# Minibinder mutations against a head-tail adaptor protein

Target, a head-tail adaptor protein: MSVGRWLNRTLQVWRPVTVDDGYGGQETTLVRQEDDVRGKVDQPSASDRLLAQQAGAEHTHDVFLLPAADVARGDELRGGGQVLKVTSVVEPSSTRYRKAECKLIEREGA

Starting binder: SDLIEELKGLSVRDQANVVIIFAASQGLLEEPEVSRLISRILRAYDNNEGGENDEEIERLAAQIVEAVERLAAQ

Modelled complex:
């Protein structure tokens, strides 16, 4: 069976890093983490996208992750042509998975 | 298992996703028994207007966990 489009998507993890600029201000940049993570991205249907828009569109996707995945609130998960900003990480009592609640961010061209 | 008990507290959408990631975590996505069950749960989920397949999805999710745990123990 081929389940590749639903399963085991490899995602880059980009983590915000804030540094002082030397003048009392701060600059934030995204740093790609050394290890990619594997996850299952639960992508919305057309009707689900409409419902998410009605709910304010803060949470549009879920990413189901292996329990050891190093993913935190504020990270960007990049893969499959999408950029997903992690708004929260749900940790279940069973410790057999993690769920990243994400907002889709359209990627702008260079 | 403790995962089967936790599934009971999840939506059927989440149950389907969780059991797939669990199978992946054990390296068992390509096992014929597991892949057939995954195909069935996804089909039941896709055809679930108004929740008519909820009980079937719940049974399949438990079956996937049981199969994965049995195969991982070999």
């Amino acid at each position: 069976m081929s389940v590749g489009r639903w399963l085991n998507r490899t995602l880059q993890v980009w983590r915000p890093v804030t540094v002082d600029d030397g003048y009392g201000g701060q600059e934030t940049t995204l740093v790609r983490q050394e290890d990619d993570v594997r996850g299952k991205v639960d992508q919305p249907s057309a009707s689900d996208r409409l419902l998410a828009q009605q709910a304010g569109a803060e949470h549009t996707h879920d990413v189901f992750l292996l329990p050891a995945a190093d993913v935190a609130r504020g990270d960007e998960l990049r893969g499959g042509g999408q950029v997903l900003k992690v708004t929260s990480v749900v940790e279940p009592s069973s410790t057999r998975y993690r769920k990243a609640e994400c907002k889709l961010i359209e990627r702008e061209g260079a | 298992s403790d995962l089967i008990e936790e599934l009971k507290g999840l939506s059927v959408r989440d149950q389907a996703n969780v059991v797939i990631i669990f199978a992946a975590s054990q390296g068992l996505l390509e096992e014929p028994e597991v892949s057939r069950l995954i195909s069935r749960i996804l089909r039941a989920y896709d055809n679930n207007e108004g929740g008519e397949n909820d009980e079937e999805i719940e049974r399949l999710a438990a079956q996937i966990v049981e199969a994965v745990e049995r195969l991982a123990a070999q």

None of these binders has been made or assayed; all structures and binding effects are computed.

## 1. V18I+S25D+E30D+Y45H

Binder Val18, in helix 2, rests on target Phe64 and Tyr97. Ser25 and Glu30 only graze target Leu66 and Met1, respectively, and Tyr45 has no stable partner. The mutations are expected to raise affinity greatly, and this design becomes the parent sequence.

Ile18 keeps both aromatic partners, Asp25 lies against target Leu66 and Pro67, and His45 hydrogen-bonds to target Asp42. The binder shifts, bringing its Ile21 onto Tyr97 and Ile38 onto Trp6 while losing its salt bridges to Arg96. Fuller packing may explain the gain, but no single mutation can be credited.

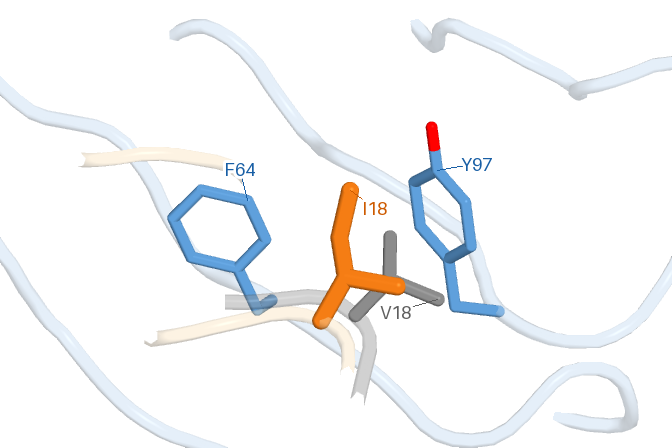
V18I beside Phe64 and Tyr97, with the old side chain gray, the new one orange and target residues blue. Here and below, any dashes link polar atoms that lie close in one sampled model; some don't hold up in repeat predictions, and the text doesn't count them.

## 2. L3M+D25Y

Binder Leu3, in helix 1, contacts target Arg96, and Asp25 contacts target Leu66 and Pro67. After these mutations, the binder is predicted to bind far more loosely. Both new residues keep those partners, but binder Asn17 and Ile20 lose packing against target Lys40. The bulky tyrosine may displace helix 2.

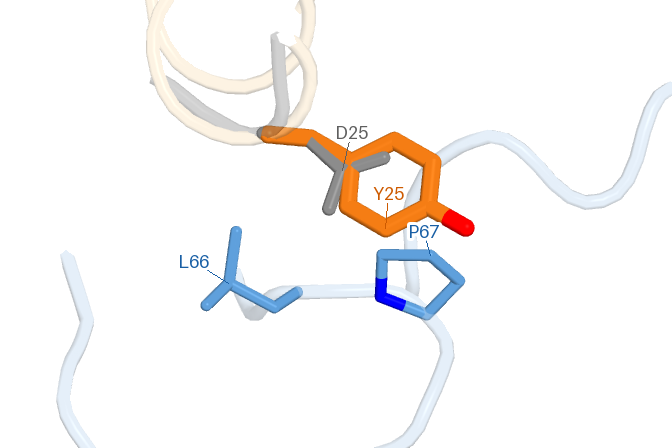
D25Y with target Leu66 and Pro67.

## 3. N17W+L29I

Binder Asn17 hydrogen-bonds to target Lys40 and Asp42 and touches Phe64, while Leu29, in a loop, lies on target Trp6. For this variant, predicted affinity falls steeply relative to the parent sequence. Ile29 adds target Val3, but Trp17 loses the Lys40 hydrogen bond and the binder shifts. An indole may be too large for this partly polar site.

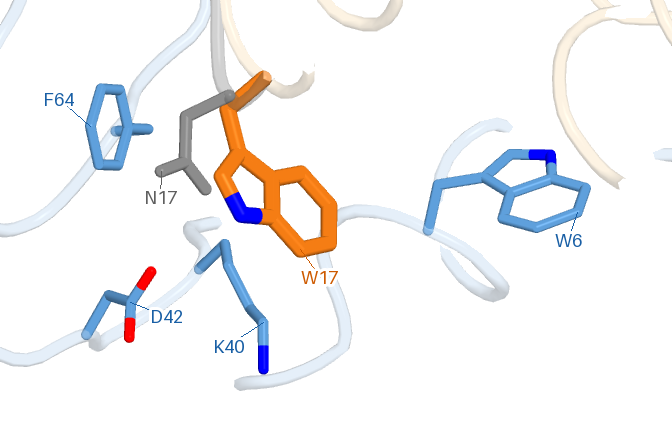
N17W among target Trp6, Lys40, Asp42 and Phe64.

## 4. I21F+D30N+L42V+H45K

Binder Ile21 nestles among target Phe64, Leu65, Leu66 and Tyr97. Asp30 grazes target Val3, while in helix 3 Leu42 covers target Trp6 and His45 bonds to target Asp42. The mutations are expected to lower affinity sharply. No reliable binding geometry emerges, so the cause is uncertain, although phenylalanine could overfill the space that fits isoleucine.

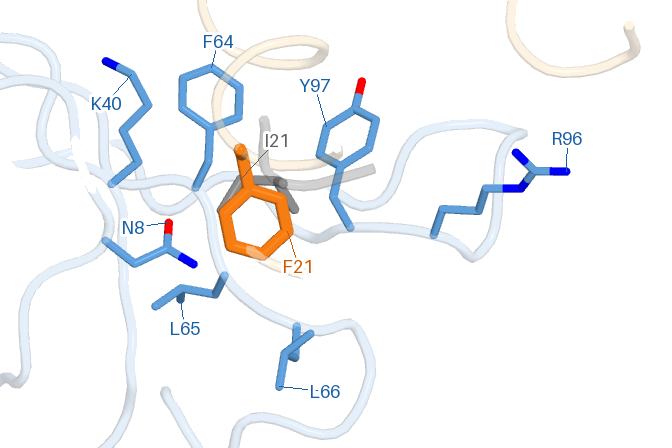
I21F near target Phe64, Leu65, Leu66 and Tyr97.

## 5. D25E+L29V

Binder Asp25 sits against target Leu66 and Pro67, and Leu29 against target Trp6. With these mutations, the binder is predicted to bind about as before, and the parent sequence is retained. The longer Glu25 forms a salt bridge with target Arg96, and Val29 touches target Val3 as well as Trp6. The added contacts bring no evident benefit.

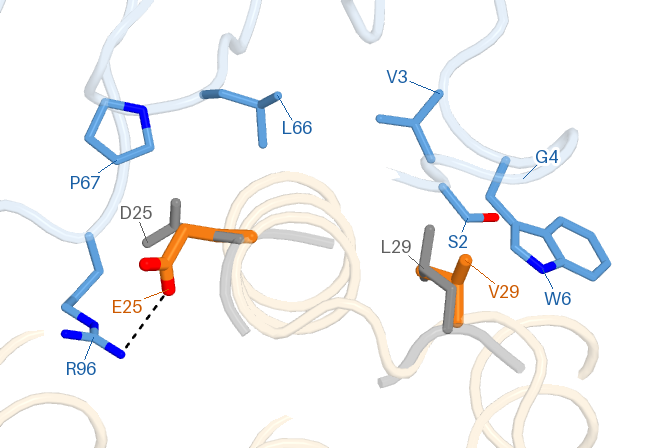
D25E+L29V with target Val3, Trp6, Leu66, Pro67 and Arg96.

## 6. R13D+D14W+F22Q+I38Q

Binder Arg13 forms salt bridges with target Asp42 and Asp62. Asp14, though close to Asp62, pairs with target Lys99 and touches Phe64. Phe22 rests on target Arg96, and Ile38 on target Trp6. Predicted affinity for this variant drops far below that of the parent sequence. The complex cannot be modelled confidently, but Asp13 would plausibly repel its acidic neighbours, and Trp14 cannot form the Lys99 salt bridge.

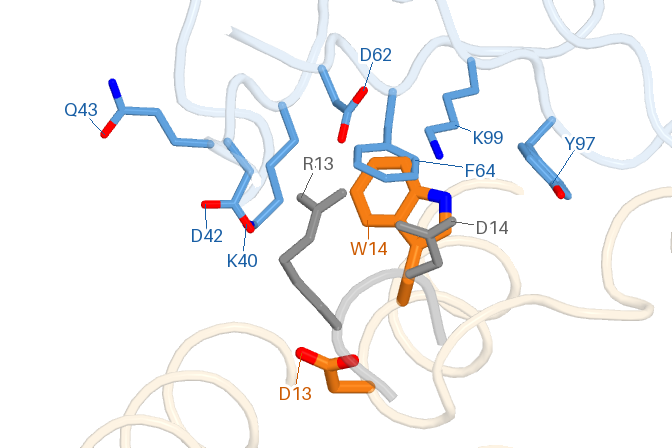
R13D+D14W, laid onto the earlier design's pose, near target Asp42, Asp62, Phe64 and Lys99.

## 7. D14L+A24G

Binder Asp14 pairs with target Lys99, and Ala24 touches target Leu7. The mutations are expected to reduce affinity greatly, and the binder's placement becomes uncertain. Leucine removes the like charge near target Asp62 but also the salt bridge, while glycine removes a methyl group and may destabilize helix 2. Either could be responsible.

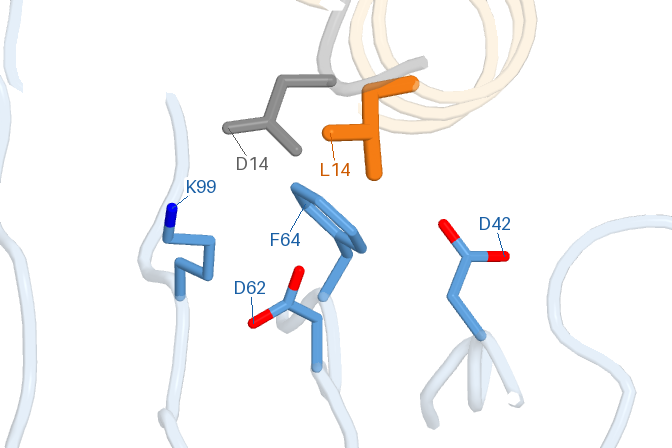
D14L near target Asp62, Phe64 and Lys99.

## 8. F22E+S39M

Binder Phe22 lies against target Arg96, and Ser39 just brushes target Trp6. After these mutations, the binder is predicted to bind more loosely. Glu22 and binder Asp2 both form salt bridges with Arg96, while Met39 finds no lasting partner. Exposed ion pairs may be a poor exchange for aromatic packing on the arginine.

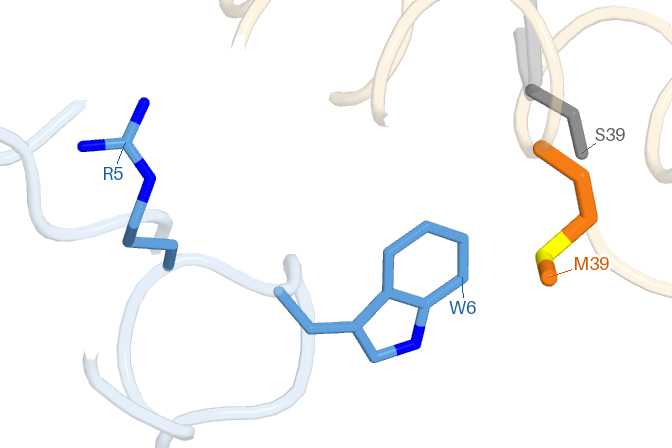
S39M near target Arg5 and Trp6.

## 9. L3M+R13M+N17K+D25E

Binder Leu3 touches target Arg96, Arg13 pairs with target Asp42 and Asp62, Asn17 bonds to target Lys40 and Asp42, and Asp25 meets target Leu66 and Pro67. For this variant, computed affinity falls sharply, with no dependable model of the complex. Met13 cannot form salt bridges, and Lys17 would place a positive charge beside Lys40, so both are plausible causes.

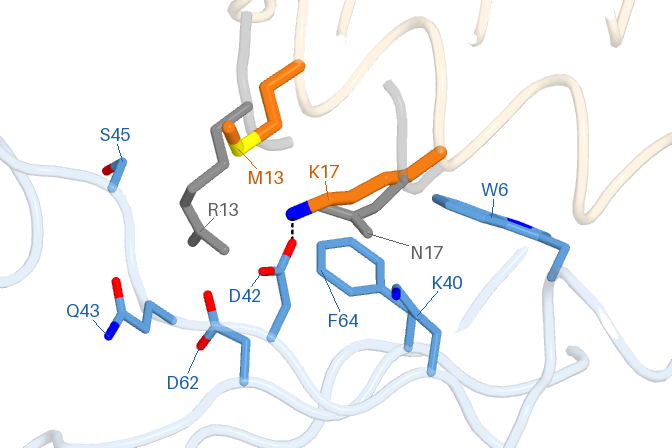
R13M+N17K near target Lys40, Asp42, Asp62 and Phe64.

## 10. L29V+S39E

Binder Leu29 contacts target Trp6, which Ser39 hardly reaches. The mutations are expected to raise affinity, and both enter the parent sequence. Val29 stays on Trp6, and Glu39 now lies against it too. Since L29V gave no net gain alongside D25E, the longer side chain at position 39 may contribute, though neither mutation is tested alone.

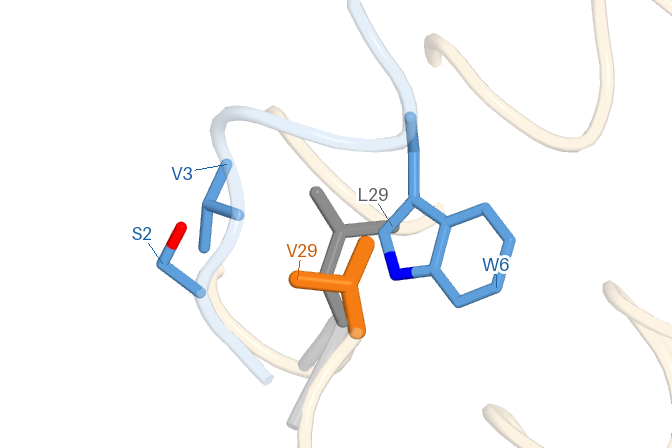
L29V with target Ser2, Val3 and Trp6.

## 11. L42Q+E58R

Binder Leu42 covers target Trp6, whereas Glu58, in helix 4, makes no lasting target contact. After these mutations, the binder is predicted to bind more tightly, and both are carried forward. Gln42 keeps the Trp6 contact and adds a hydrogen bond to target Lys40, and binder Glu39 now reaches target Arg5. Glutamine seems suited to a site with both aromatic and charged neighbours. Arg58 stays off the interface, although an indirect effect is possible.

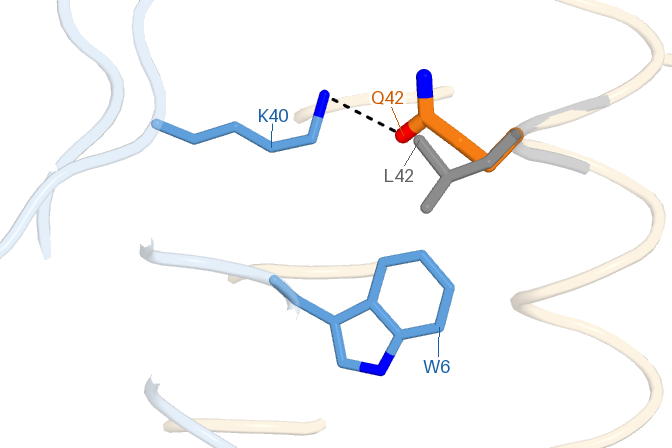
L42Q with target Trp6 and Lys40.

## 12. D14E+I20Y+F22H+D30G

Binder Asp14 pairs with target Lys99, Ile20 touches target Trp6 and Lys40, Phe22 rests on target Arg96, and Asp30 hydrogen-bonds to target Ser2. Relative to the parent sequence, this variant's predicted affinity falls steeply. The binder shifts, and Glu14 bonds to target Tyr97 in place of Lys99. Tyr20 adds target Asn8, but His22 and Gly30 lose their partners, and binder Ile21 leaves target Leu7 and Tyr97. These scattered losses probably outweigh the gains.

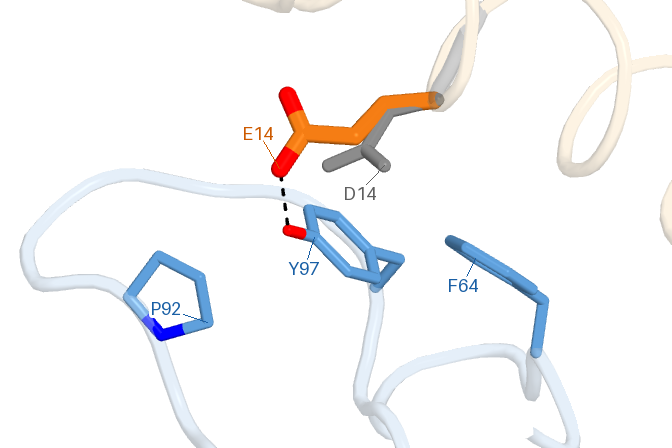
D14E near target Phe64, Pro92 and Tyr97, with the old binder laid onto the new pose.

## 13. N17D+E39R

Binder Asn17 bonds to target Lys40 and Asp42, while Glu39 touches target Trp6 and forms a salt bridge with Arg5. The mutations are expected to leave affinity roughly intact, and neither is adopted. Asp17 gains a salt bridge to Lys40 but sits near the like-charged Asp42, effects that may cancel. Arg39 loses Arg5 yet keeps Trp6, suggesting that packing matters more than charge there.

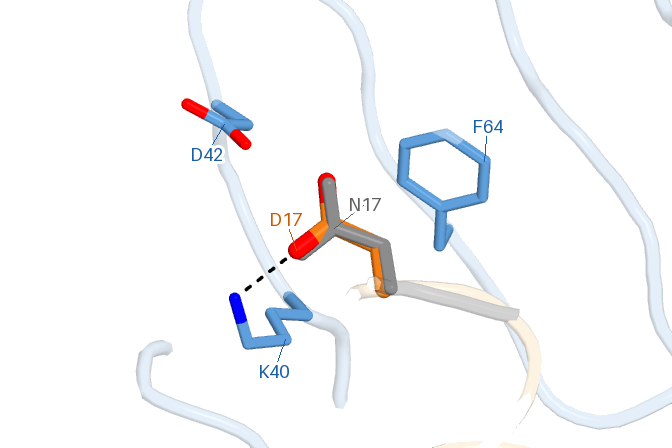
N17D with target Lys40, Asp42 and Phe64.

## 14. N17Y+Q42M

Binder Asn17 and Gln42 both hydrogen-bond to target Lys40, and Gln42 also touches target Trp6. With these mutations, the binder is predicted to bind less tightly. Tyr17 still bonds to target Asp42, and both new residues contact Trp6, but neither bonds to Lys40. The extra packing apparently fails to compensate for the lysine's lost polar partners.

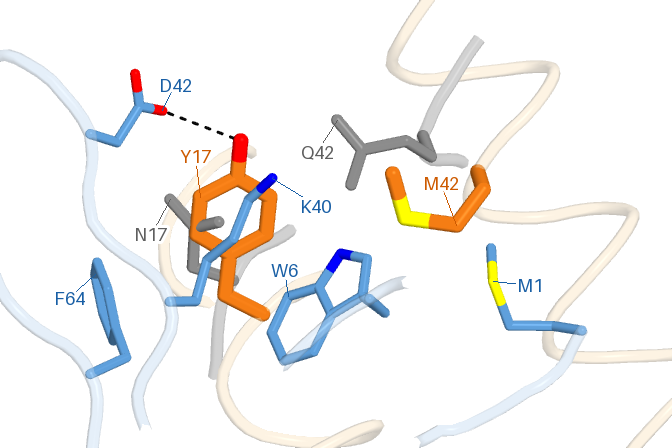
N17Y+Q42M among target Trp6, Lys40, Asp42 and Phe64.

## 15. L10V+N17E+I18M+D30S

Binder Leu10 skims target Tyr97, Asn17 links target Lys40 and Asp42, Ile18 lies on target Phe64 and Tyr97, and Asp30 bonds to target Ser2. For this variant, predicted affinity drops greatly. No convincing pose is found, leaving the cause open. Glu17 may be too long for its site, or flexible Met18 may fit the aromatic rings poorly.

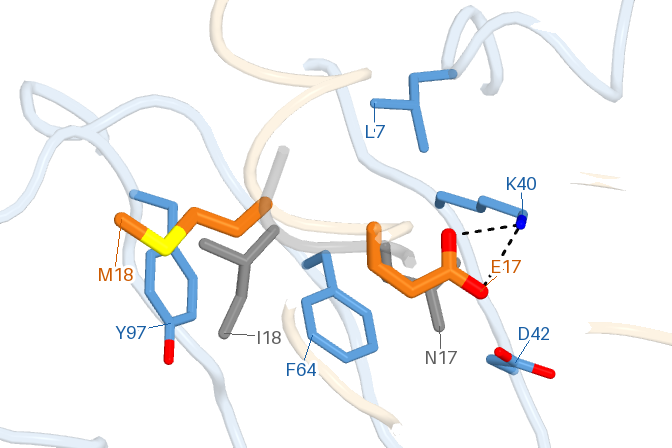
N17E+I18M near target Lys40, Asp42, Phe64 and Tyr97.

## 16. R13E+N17S+D25S+E39S

Binder Arg13 pairs with target Asp42, Asn17 bonds to target Lys40 and Asp42, Asp25 touches target Pro67, and Glu39 meets target Arg5 and Trp6. The mutations are expected to lower affinity severely. Without a trustworthy pose the explanation is tentative: Glu13 would repel Asp42, and the serines may be too short to preserve the old contacts.

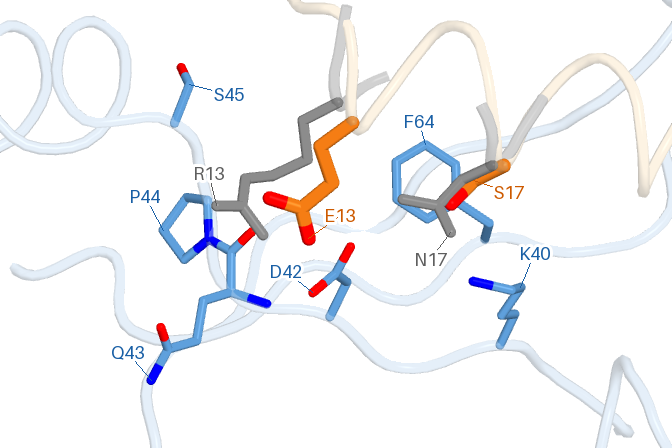
R13E+N17S, laid onto the earlier design's pose, near target Lys40, Asp42 and Phe64.

## 17. R13K+A24G

Binder Arg13 forms a salt bridge with target Asp42, and Ala24 rests on target Leu7. After these mutations, the binder is predicted to bind far more weakly. Lys13 pairs with both target Asp42 and Asp62, but Gly24 loses Leu7. Binder Ile21 also leaves target Tyr97, and Glu39 leaves target Arg5 and Trp6. Because the charge pairing survives, glycine is the likelier cause, consistent with design 7, although it is never tested alone.

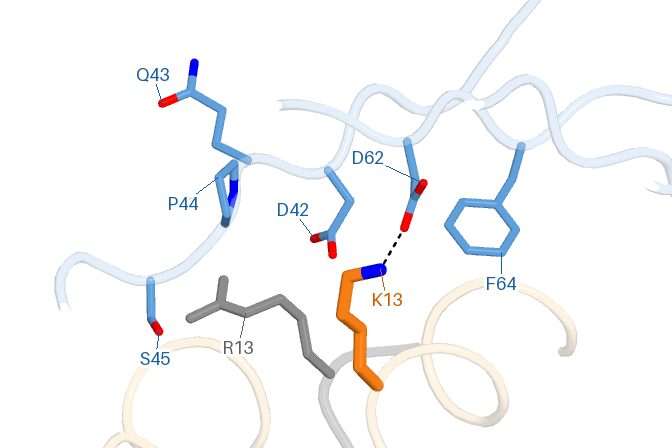
R13K near target Asp42, Asp62 and Phe64.

## The final design and the target's preferences

Design 11 is the best overall, with a confidently modelled interface and much higher predicted affinity than the starting binder. It carries V18I+S25D+L29V+E30D+S39E+L42Q+Y45H+E58R.

Final binder: SDLIEELKGLSVRDQANIVIIFAADQGLVDEPEVSRLIERIQRAHDNNEGGENDEEIRRLAAQIVEAVERLAAQ

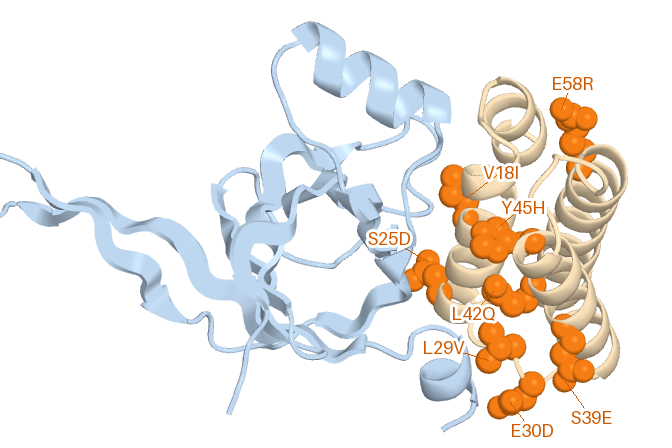
The final complex, with the target pale blue, the binder pale orange and side chains that differ from the start as orange spheres.

Since mutations always come in groups, preferences at single positions are inferences. The predictions favor a helix 2 that lays branched hydrophobic residues, Ile18 and Ile21, on the target's Phe64 and Tyr97, with Ala24 against target Leu7 and Phe22 against target Arg96. Its polar side chains should complement the target's charges: Arg13 for Asp42, Asp14 for Lys99, and a compact Asn17, or possibly aspartate, between Lys40 and Asp42.

Target Trp6 anchors a second patch, covered by binder Ile20, Val29, Ile38, Glu39 and Gln42. Here the predictions favor side chains that lie against the ring and offer polar tips at its edge, as Gln42 does to target Lys40. Nearby, binder His45 supplies a hydrogen bond to target Asp42.

The predictions disfavor designs with aromatic residues at binder positions 17, 20, 21 or 25, glycine at 24, an acidic or neutral residue at 13, or a replacement for Asp14. Extra salt bridges to target Arg96 bring no predicted net gain in these designs, so preserving the packing and hydrogen bonds of helix 2 appears to matter more.